The target was the regulatory protein RecX from Chloroflexota.

Target sequence: MRKLTDDATPQHCLNVAYHYLTYRARSEVELRQYLHKRGFGDEVVGEIITRLKEQGLIDDVAFAQFWRDSRLSSKPRSKRLISQELKEKKVAEDTIKQVTNDIDDEESAYKLACCRVHMLAHLDYPDFQRRLSNYLAYRGFSYDVIRQTVSRLWKEKQSRT

Starting nanobody, numbered sequentially along the chain: QVKLQESGGGLVQPGGSLRLSCASSVPITSFNSVGWYRQAPGKQRELVAGIIGRGRIIYADSVKGRFTISRDDAKNTVFLQMNSLTTEDTAVYYCNAKRWPGFRSQEYWGQGTQVTVSS

A model of the two together, with the target as the first chain:
Amino acid sequence: MRKLTDDATPQHCLNVAYHYLTYRARSEVELRQYLHKRGFGDEVVGEIITRLKEQGLIDDVAFAQFWRDSRLSSKPRSKRLISQELKEKKVAEDTIKQVTNDIDDEESAYKLACCRVHMLAHLDYPDFQRRLSNYLAYRGFSYDVIRQTVSRLWKEKQSRT
Amino acid sequence: QVKLQESGGGLVQPGGSLRLSCASSVPITSFNSVGWYRQAPGKQRELVAGIIGRGRIIYADSVKGRFTISRDDAKNTVFLQMNSLTTEDTAVYYCNAKRWPGFRSQEYWGQGTQVTVSS
Repeated sequence: MRKLTDDATPQHCLNVAYHYLTYRARSEVELRQYLHKRGFGDEVVGEIITRLKEQGLIDDVAFAQFWRDSRLSSKPRSKRLISQELKEKKVAEDTIKQVTNDIDDEESAYKLACCRVHMLAHLDYPDFQRRLSNYLAYRGFSYDVIRQTVSRLWKEKQSRT
Repeated sequence: QVKLQESGGGLVQPGGSLRLSCASSVPITSFNSVGWYRQAPGKQRELVAGIIGRGRIIYADSVKGRFTISRDDAKNTVFLQMNSLTTEDTAVYYCNAKRWPGFRSQEYWGQGTQVTVSS
């Protein structure tokens, strides 16, 4: 397999970055890490990042919105977990607060729990509570949200019979 | 099923112009990015121009100032206006579109249209 360092020119780095950006929004840190992984050195990467910022192609607000929406789809994560992930991507605290402020953890936990409840329908309450609680905790939901969600779904299960 | 169909390629003299069109069987607004790639004989396919997200436009340096990408959402069509063509622009030009629902990326290509710049 050919080494990327054989094509380490700034133009090649820019073309690689452009292609990577066509797949989805990226944070500045994510793009730096990718370009380093592809074998580009610090000086070339720094030059390209500066240029992409000037072009508006690196936009951590747009990235944070993309990340939030992705983490809230089919298997929602909690506000706290999403905020932590954005912090790890070096998104500014004010931007994190702005993009996560409207997340409704109660609704997210309910949506997530509904994906699992069919597999737990045969359990008595203690086992139902324990398994569903662990599933929600793994996704970063708080104790209070978990308790409310488990109680709600147990009540709904009993009403259905 | 998503289908992309290019048109507008052909033979043109150096310094001439061509306008490529890419018709989509689904609304262009359903994609997160649309764009044009090209592949010359013996070379790797390269990005020529793209529209990402809410209208951020990129161009390869080799075409900047000469090519203009645009889209018409009402006609479900992406365009590439190519001016001041040189023999180095000779390639098969491909329309590309991507969706990224969550972290899964779905990618679609047209069949390509030949552009030949020759005297």

All structures and binding outcomes here were computed, and none was tested by experiment.

## Design 1: S105G+E107D

In the binder's CDR3, S105 rested against target Y23, while E107 both packed against that tyrosine and hydrogen-bonded to it. With S105G+E107D, predicted affinity worsened. No reliable pose emerged. Shortening both side chains may have loosened the hold on Y23.

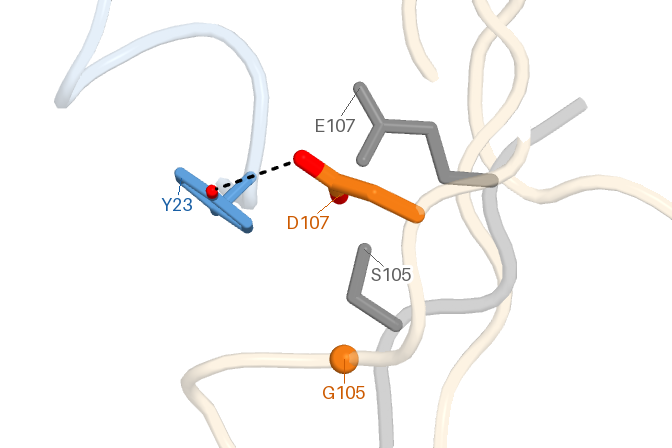
E107D and S105G beside target Y23, with old side chains in gray, new ones in orange and target residues in blue. Here and below, any dashes link polar atoms that lie close in one sampled model; the text counts only contacts that most of the models share.

## Design 2: K98Q

K98 of CDR3 hydrogen-bonded to target T22 and lay against T22 and Y23. When K98Q was made, predicted binding was poorer. The complex could not be modelled with confidence. Glutamine can donate hydrogen bonds, but it is shorter and uncharged, and perhaps could not reproduce the lysine's fit.

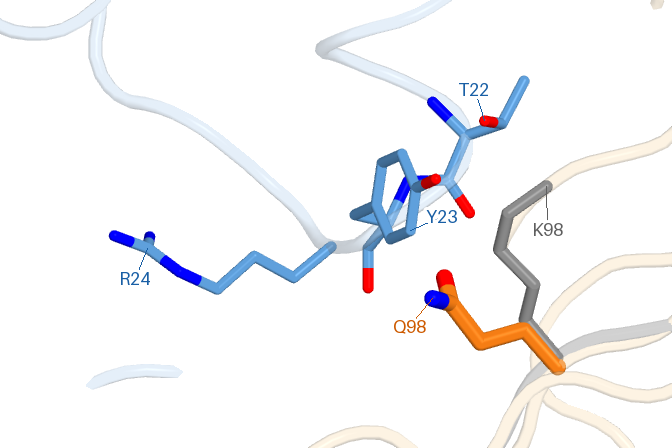
K98Q laid onto the earlier pose, with target T22, Y23 and R24.

## Design 3: S33N+S105Y

S33 in CDR1 hydrogen-bonded to the backbone of target T22, and binder S105 touched target Y23. In the presence of S33N+S105Y, modelled binding appeared diminished. The variant's placement was uncertain. Either larger side chain might have crowded this stretch of helix.

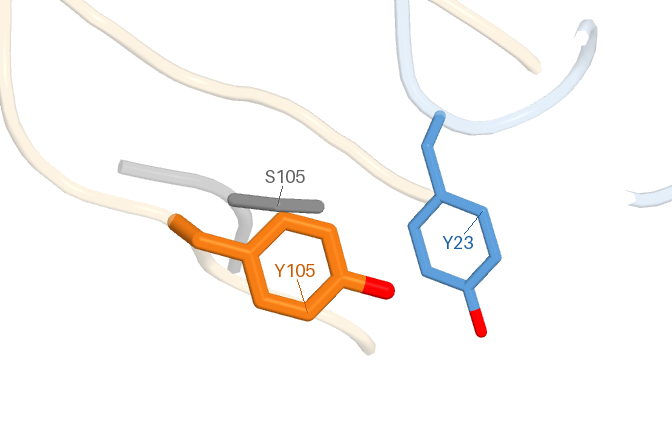
S105Y laid onto the earlier pose, with target Y23.

## Design 4: G102D

G102 in CDR3 had no persistent contact with the target. By prediction, G102D was a large gain for binding, and the variant became the running best. The aspartate made no persistent contact either, so contacts did not explain the result. It may have restricted the loop's flexibility or complemented the positive charge of target R71 and R77.

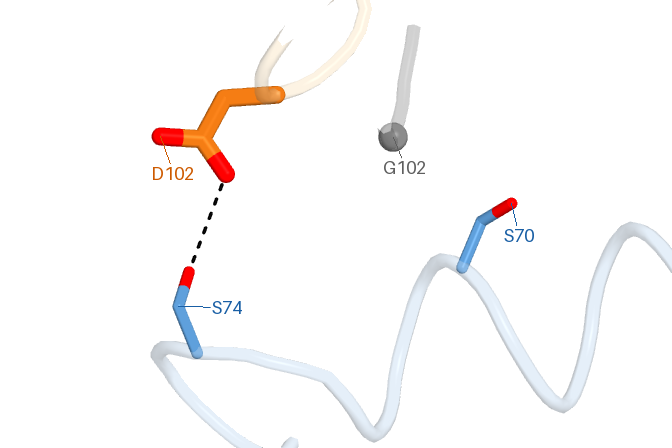
G102D with target S70 and S74.

## Design 5: I58T+F103V

I58 in CDR2 packed against target Y18 and L57, and F103 in CDR3 against target F66, W67, S70 and R71. The I58T+F103V variant was predicted to lose much of the running best's affinity. It had no dependable pose. Both mutations removed nonpolar surface, but their effects could not be separated.

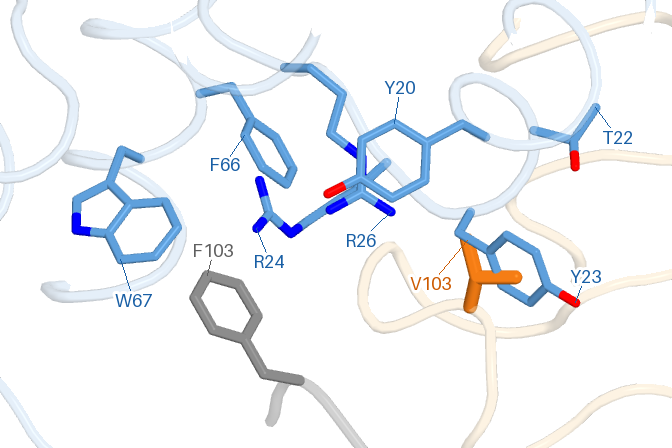
F103V laid onto the earlier pose, with target residues including Y23, R24, F66 and W67.

## Design 6: K98R+F103G

Binder K98 engaged target T22 and Y23, while binder F103 covered the patch around target F66 and W67. After K98R+F103G, computed affinity fell sharply. The binding mode was unresolved. Arginine kept the charge but changed the shape of the hydrogen-bonding tip, and glycine put nothing in place of the ring. Either could have been responsible.

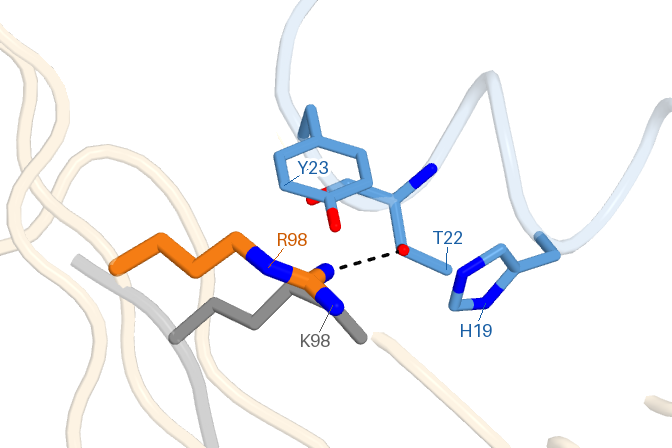
K98R with target H19, T22 and Y23.

## Design 7: I52G+F103Y

I52 in CDR2 leaned on target T22, and binder F103 on target F66, W67, S70 and R71. Once I52G+F103Y was introduced, binding was expected to be far poorer. No convincing pose was found. Losing the isoleucine may have left a gap over T22, although the added tyrosine hydroxyl could not be excluded as a cause.

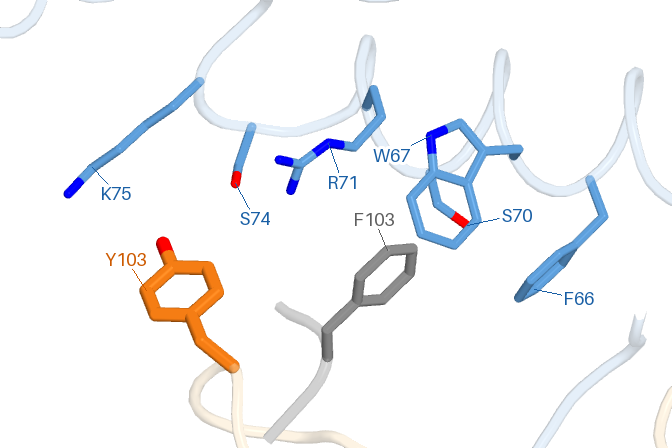
F103Y laid onto the earlier pose, with target residues including F66, W67, S70 and R71.

## Design 8: I58K+S105P

Binder I58 sat against target Y18 and L57, whereas binder S105 only grazed target Y23 in the running best. With I58K+S105P present, predicted binding appeared greatly diminished. The model gave no trustworthy arrangement. A charge on a nonpolar patch could have been costly, as could proline's constraint on the CDR3 backbone.

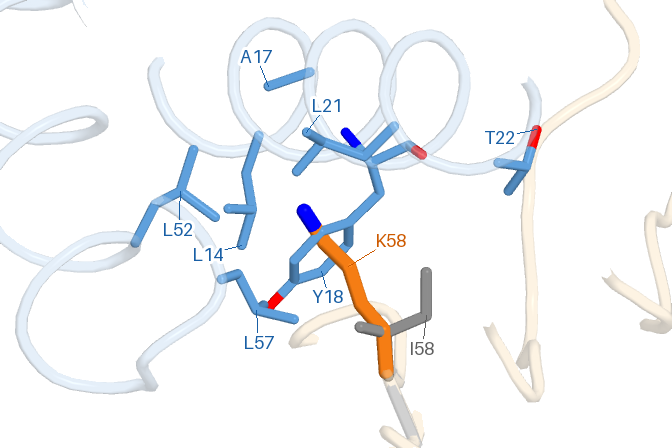
I58K laid onto the earlier pose, with target residues including Y18, L21, T22 and L57.

## Design 9: S33L+I58F

Binder S33 touched target T22 and hydrogen-bonded to its backbone, and binder I58 contacted target Y18 and L57. On the modelling, S33L+I58F was a heavy loss for binding. The pose was again uncertain. Leucine lacked the serine's hydroxyl, and phenylalanine, though nonpolar, may have been too bulky for the isoleucine's place.

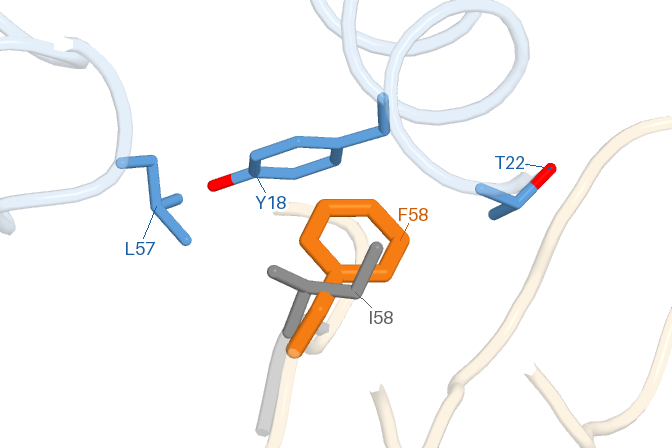
I58F laid onto the earlier pose, with target Y18, T22 and L57.

## Design 10: R56L

R56 in CDR2 hydrogen-bonded to the backbone of target G56 and packed against target L57, both in a loop. The R56L variant was expected to lose a great deal of affinity. Leucine still touched L57, but the bond to G56 disappeared, as did a backbone hydrogen bond between binder L47 and target N15. Packing alone apparently could not replace a long hydrogen-bond donor here.

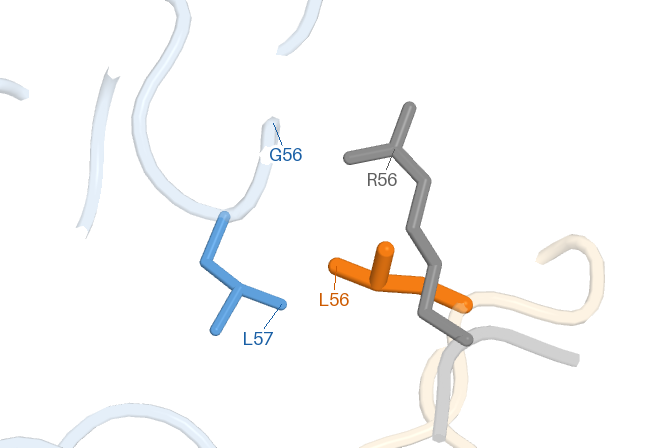
Binder mutation R56L with target G56 and L57.

## Design 11: R56F+E107Y

Binder R56 bonded to the backbone of target G56, and binder E107 to target Y23. With R56F+E107Y, predicted affinity worsened steeply. No pose could be assigned with confidence. Phenylalanine, like leucine, had no side-chain donor for G56, which may have been enough regardless of the new tyrosine.

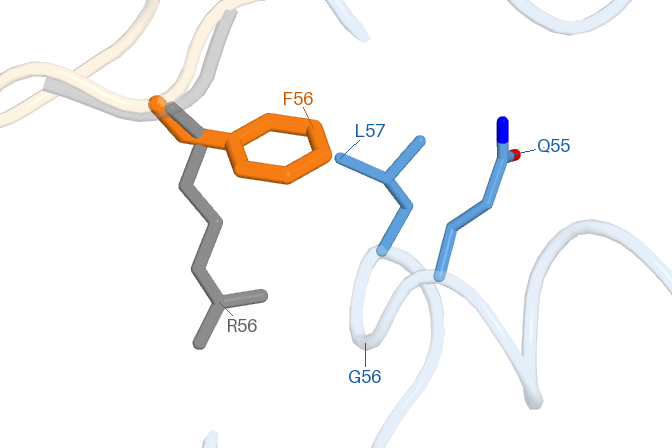
Binder mutation R56F laid onto the earlier pose, with target Q55, G56 and L57.

## Design 12: S105T+E107D

Binder S105 brushed target Y23, while binder E107 packed against it and hydrogen-bonded to it. When S105T+E107D was made, computed binding was poorer. T105 packed on Y23, but D107 scarcely reached it and formed no hydrogen bond. Elsewhere, binder L47 and I52 gained contacts with target T22 and L21 respectively, and binder W100 bonded to the Y23 backbone. These additions apparently did not compensate for the shorter acid.

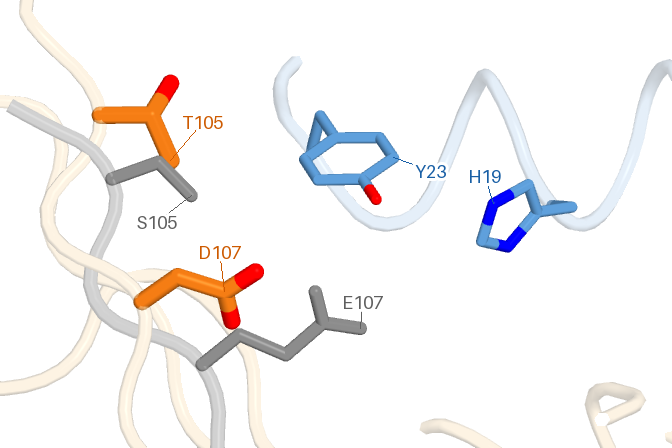
E107D and S105T with target H19 and Y23.

## Design 13: E107W

This mutation changed only binder E107, the hydrogen-bonding partner of target Y23. In the presence of E107W, modelled binding appeared much weaker. The variant had no reliable pose. A bulky indole probably could not match the glutamate's fit or accept its hydrogen bond.

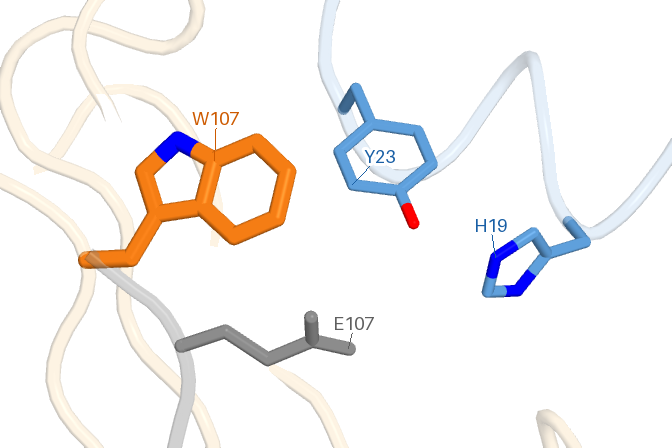
E107W with target H19 and Y23.

## Design 14: W100M+E107T

W100 in CDR3 lay against target Y23 and R24, and binder E107 bonded to Y23. As modelled, W100M+E107T was a loss for binding. Both new side chains made only glancing contact. Binder L47 gained packing on target T22 and binder S105 on Y23, but binder S33 lost its packing on T22 and the bond between L47 and target N15 vanished. Both smaller replacements probably covered the region around Y23 less well.

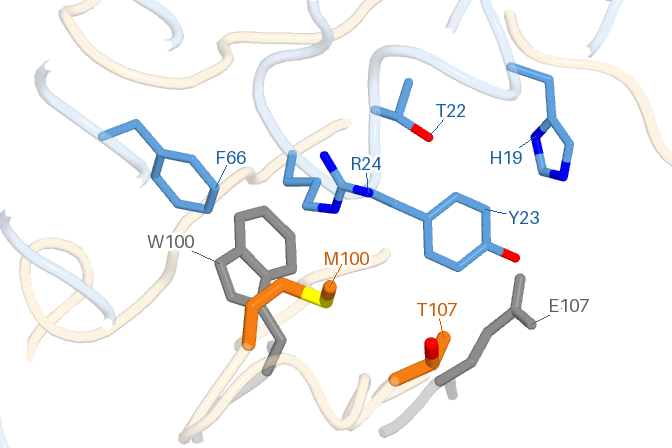
W100M and E107T with target H19, T22, Y23, R24 and F66.

## Design 15: I52L+F103D

Binder I52 touched target T22, and binder F103 packed against target F66, W67, S70 and R71. The I52L+F103D variant was predicted to gain affinity and became the running best, retaining G102D.

L52 of the binder reached both L21 and T22, while D103 formed salt bridges with target R71 and R77. Binder R54 gained contacts with target G56 and A62, although binder Y37 let go of target H19 and binder L47 lost its bond to target N15. Charge pairing plausibly replaced aromatic packing, an option unavailable to valine, glycine or tyrosine, but neither mutation could be credited alone.

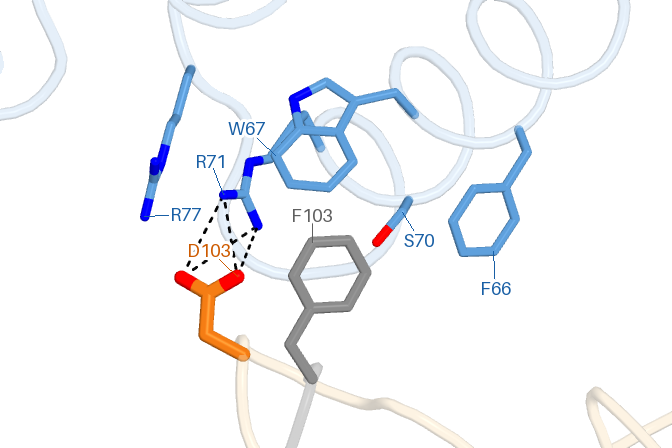
F103D with target F66, W67, S70, R71 and R77.

## Design 16: R54V

R54 in CDR2 now hydrogen-bonded to the backbone of target G56 and packed against target A62. After R54V, predicted affinity worsened. Valine made no lasting contact, though binder Y37 regained its hydrogen bond and packing with target H19. The arginine's reach and donor groups probably mattered more than that recovered contact.

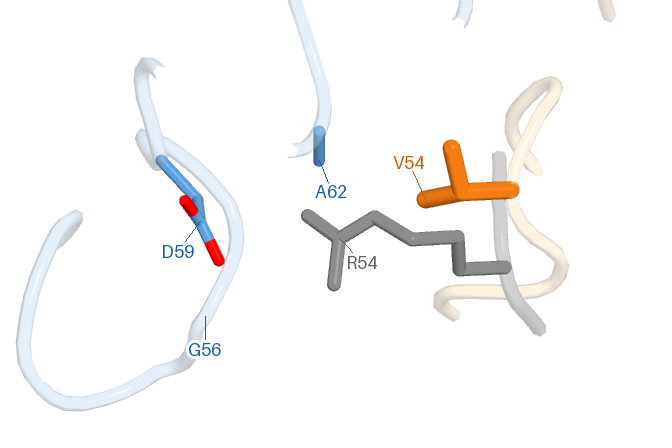
R54V with target G56, D59 and A62.

## Design 17: P101R+S105T

In CDR3, P101 had no persistent target contact, and S105 packed against target Y23. When P101R+S105T was made, predicted binding was better, and this became the running best. R101 found no steady partner and T105 stayed on Y23, so the contacts offered no clear explanation. Replacing proline may have relaxed the loop. Threonine had also appeared in the unfavorable design 12, and its own contribution remained uncertain.

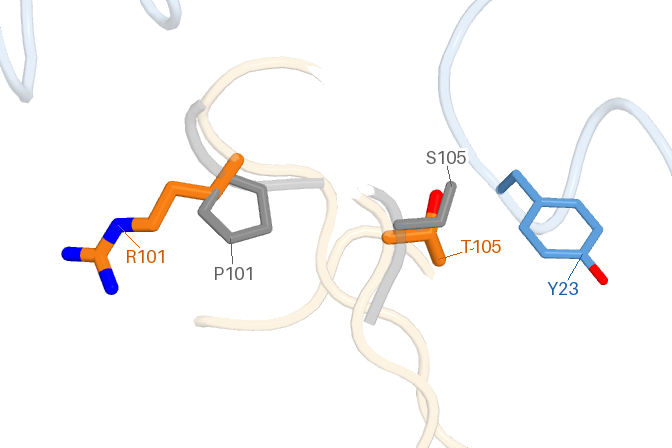
S105T and P101R, with target Y23.

## The design and its target

The best design overall carried I52L+P101R+G102D+F103D+S105T. It had a confidently modelled interface and was predicted to bind far better than the starting nanobody.

Final sequence: QVKLQESGGGLVQPGGSLRLSCASSVPITSFNSVGWYRQAPGKQRELVAGILGRGRIIYADSVKGRFTISRDDAKNTVFLQMNSLTTEDTAVYYCNAKRWRDDRTQEYWGQGTQVTVSS

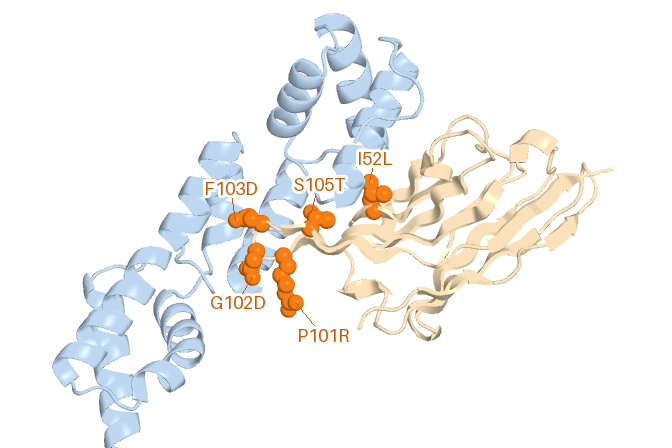
The final complex, with the target in pale blue, the binder in pale orange and side chains that differ from the start as orange spheres.

The predictions favored a close fit along the target helix bearing Y18, L21, T22 and Y23. This meant medium aliphatic side chains at binder positions 52 and 58, a small hydroxyl at 33 for the T22 backbone, and lysine at 98 for T22 and Y23. Serine or threonine suited position 105. Glutamate was preferred at 107, since every design replacing it fared worse, although it was not among the final interface contacts.

At the target loop containing G56 and L57, the predictions favored long hydrogen-bond donors, with binder R54 and R56 both reaching the G56 backbone. Around target F66 to R77, they favored an aromatic residue beside two acids. In the final model, binder W100 packed against target R24, F66, W67 and S70, while binder D102 paired with target R77 and binder D103 with target R71.

The clearest things to avoid, isolated by single mutations, were aliphatic replacements for binder R54 or R56, glutamine at 98 and tryptophan at 107. Enlarging S33, stripping the side chain from 52, and replacing I58 or W100 were also disfavored, but only in combination with other mutations.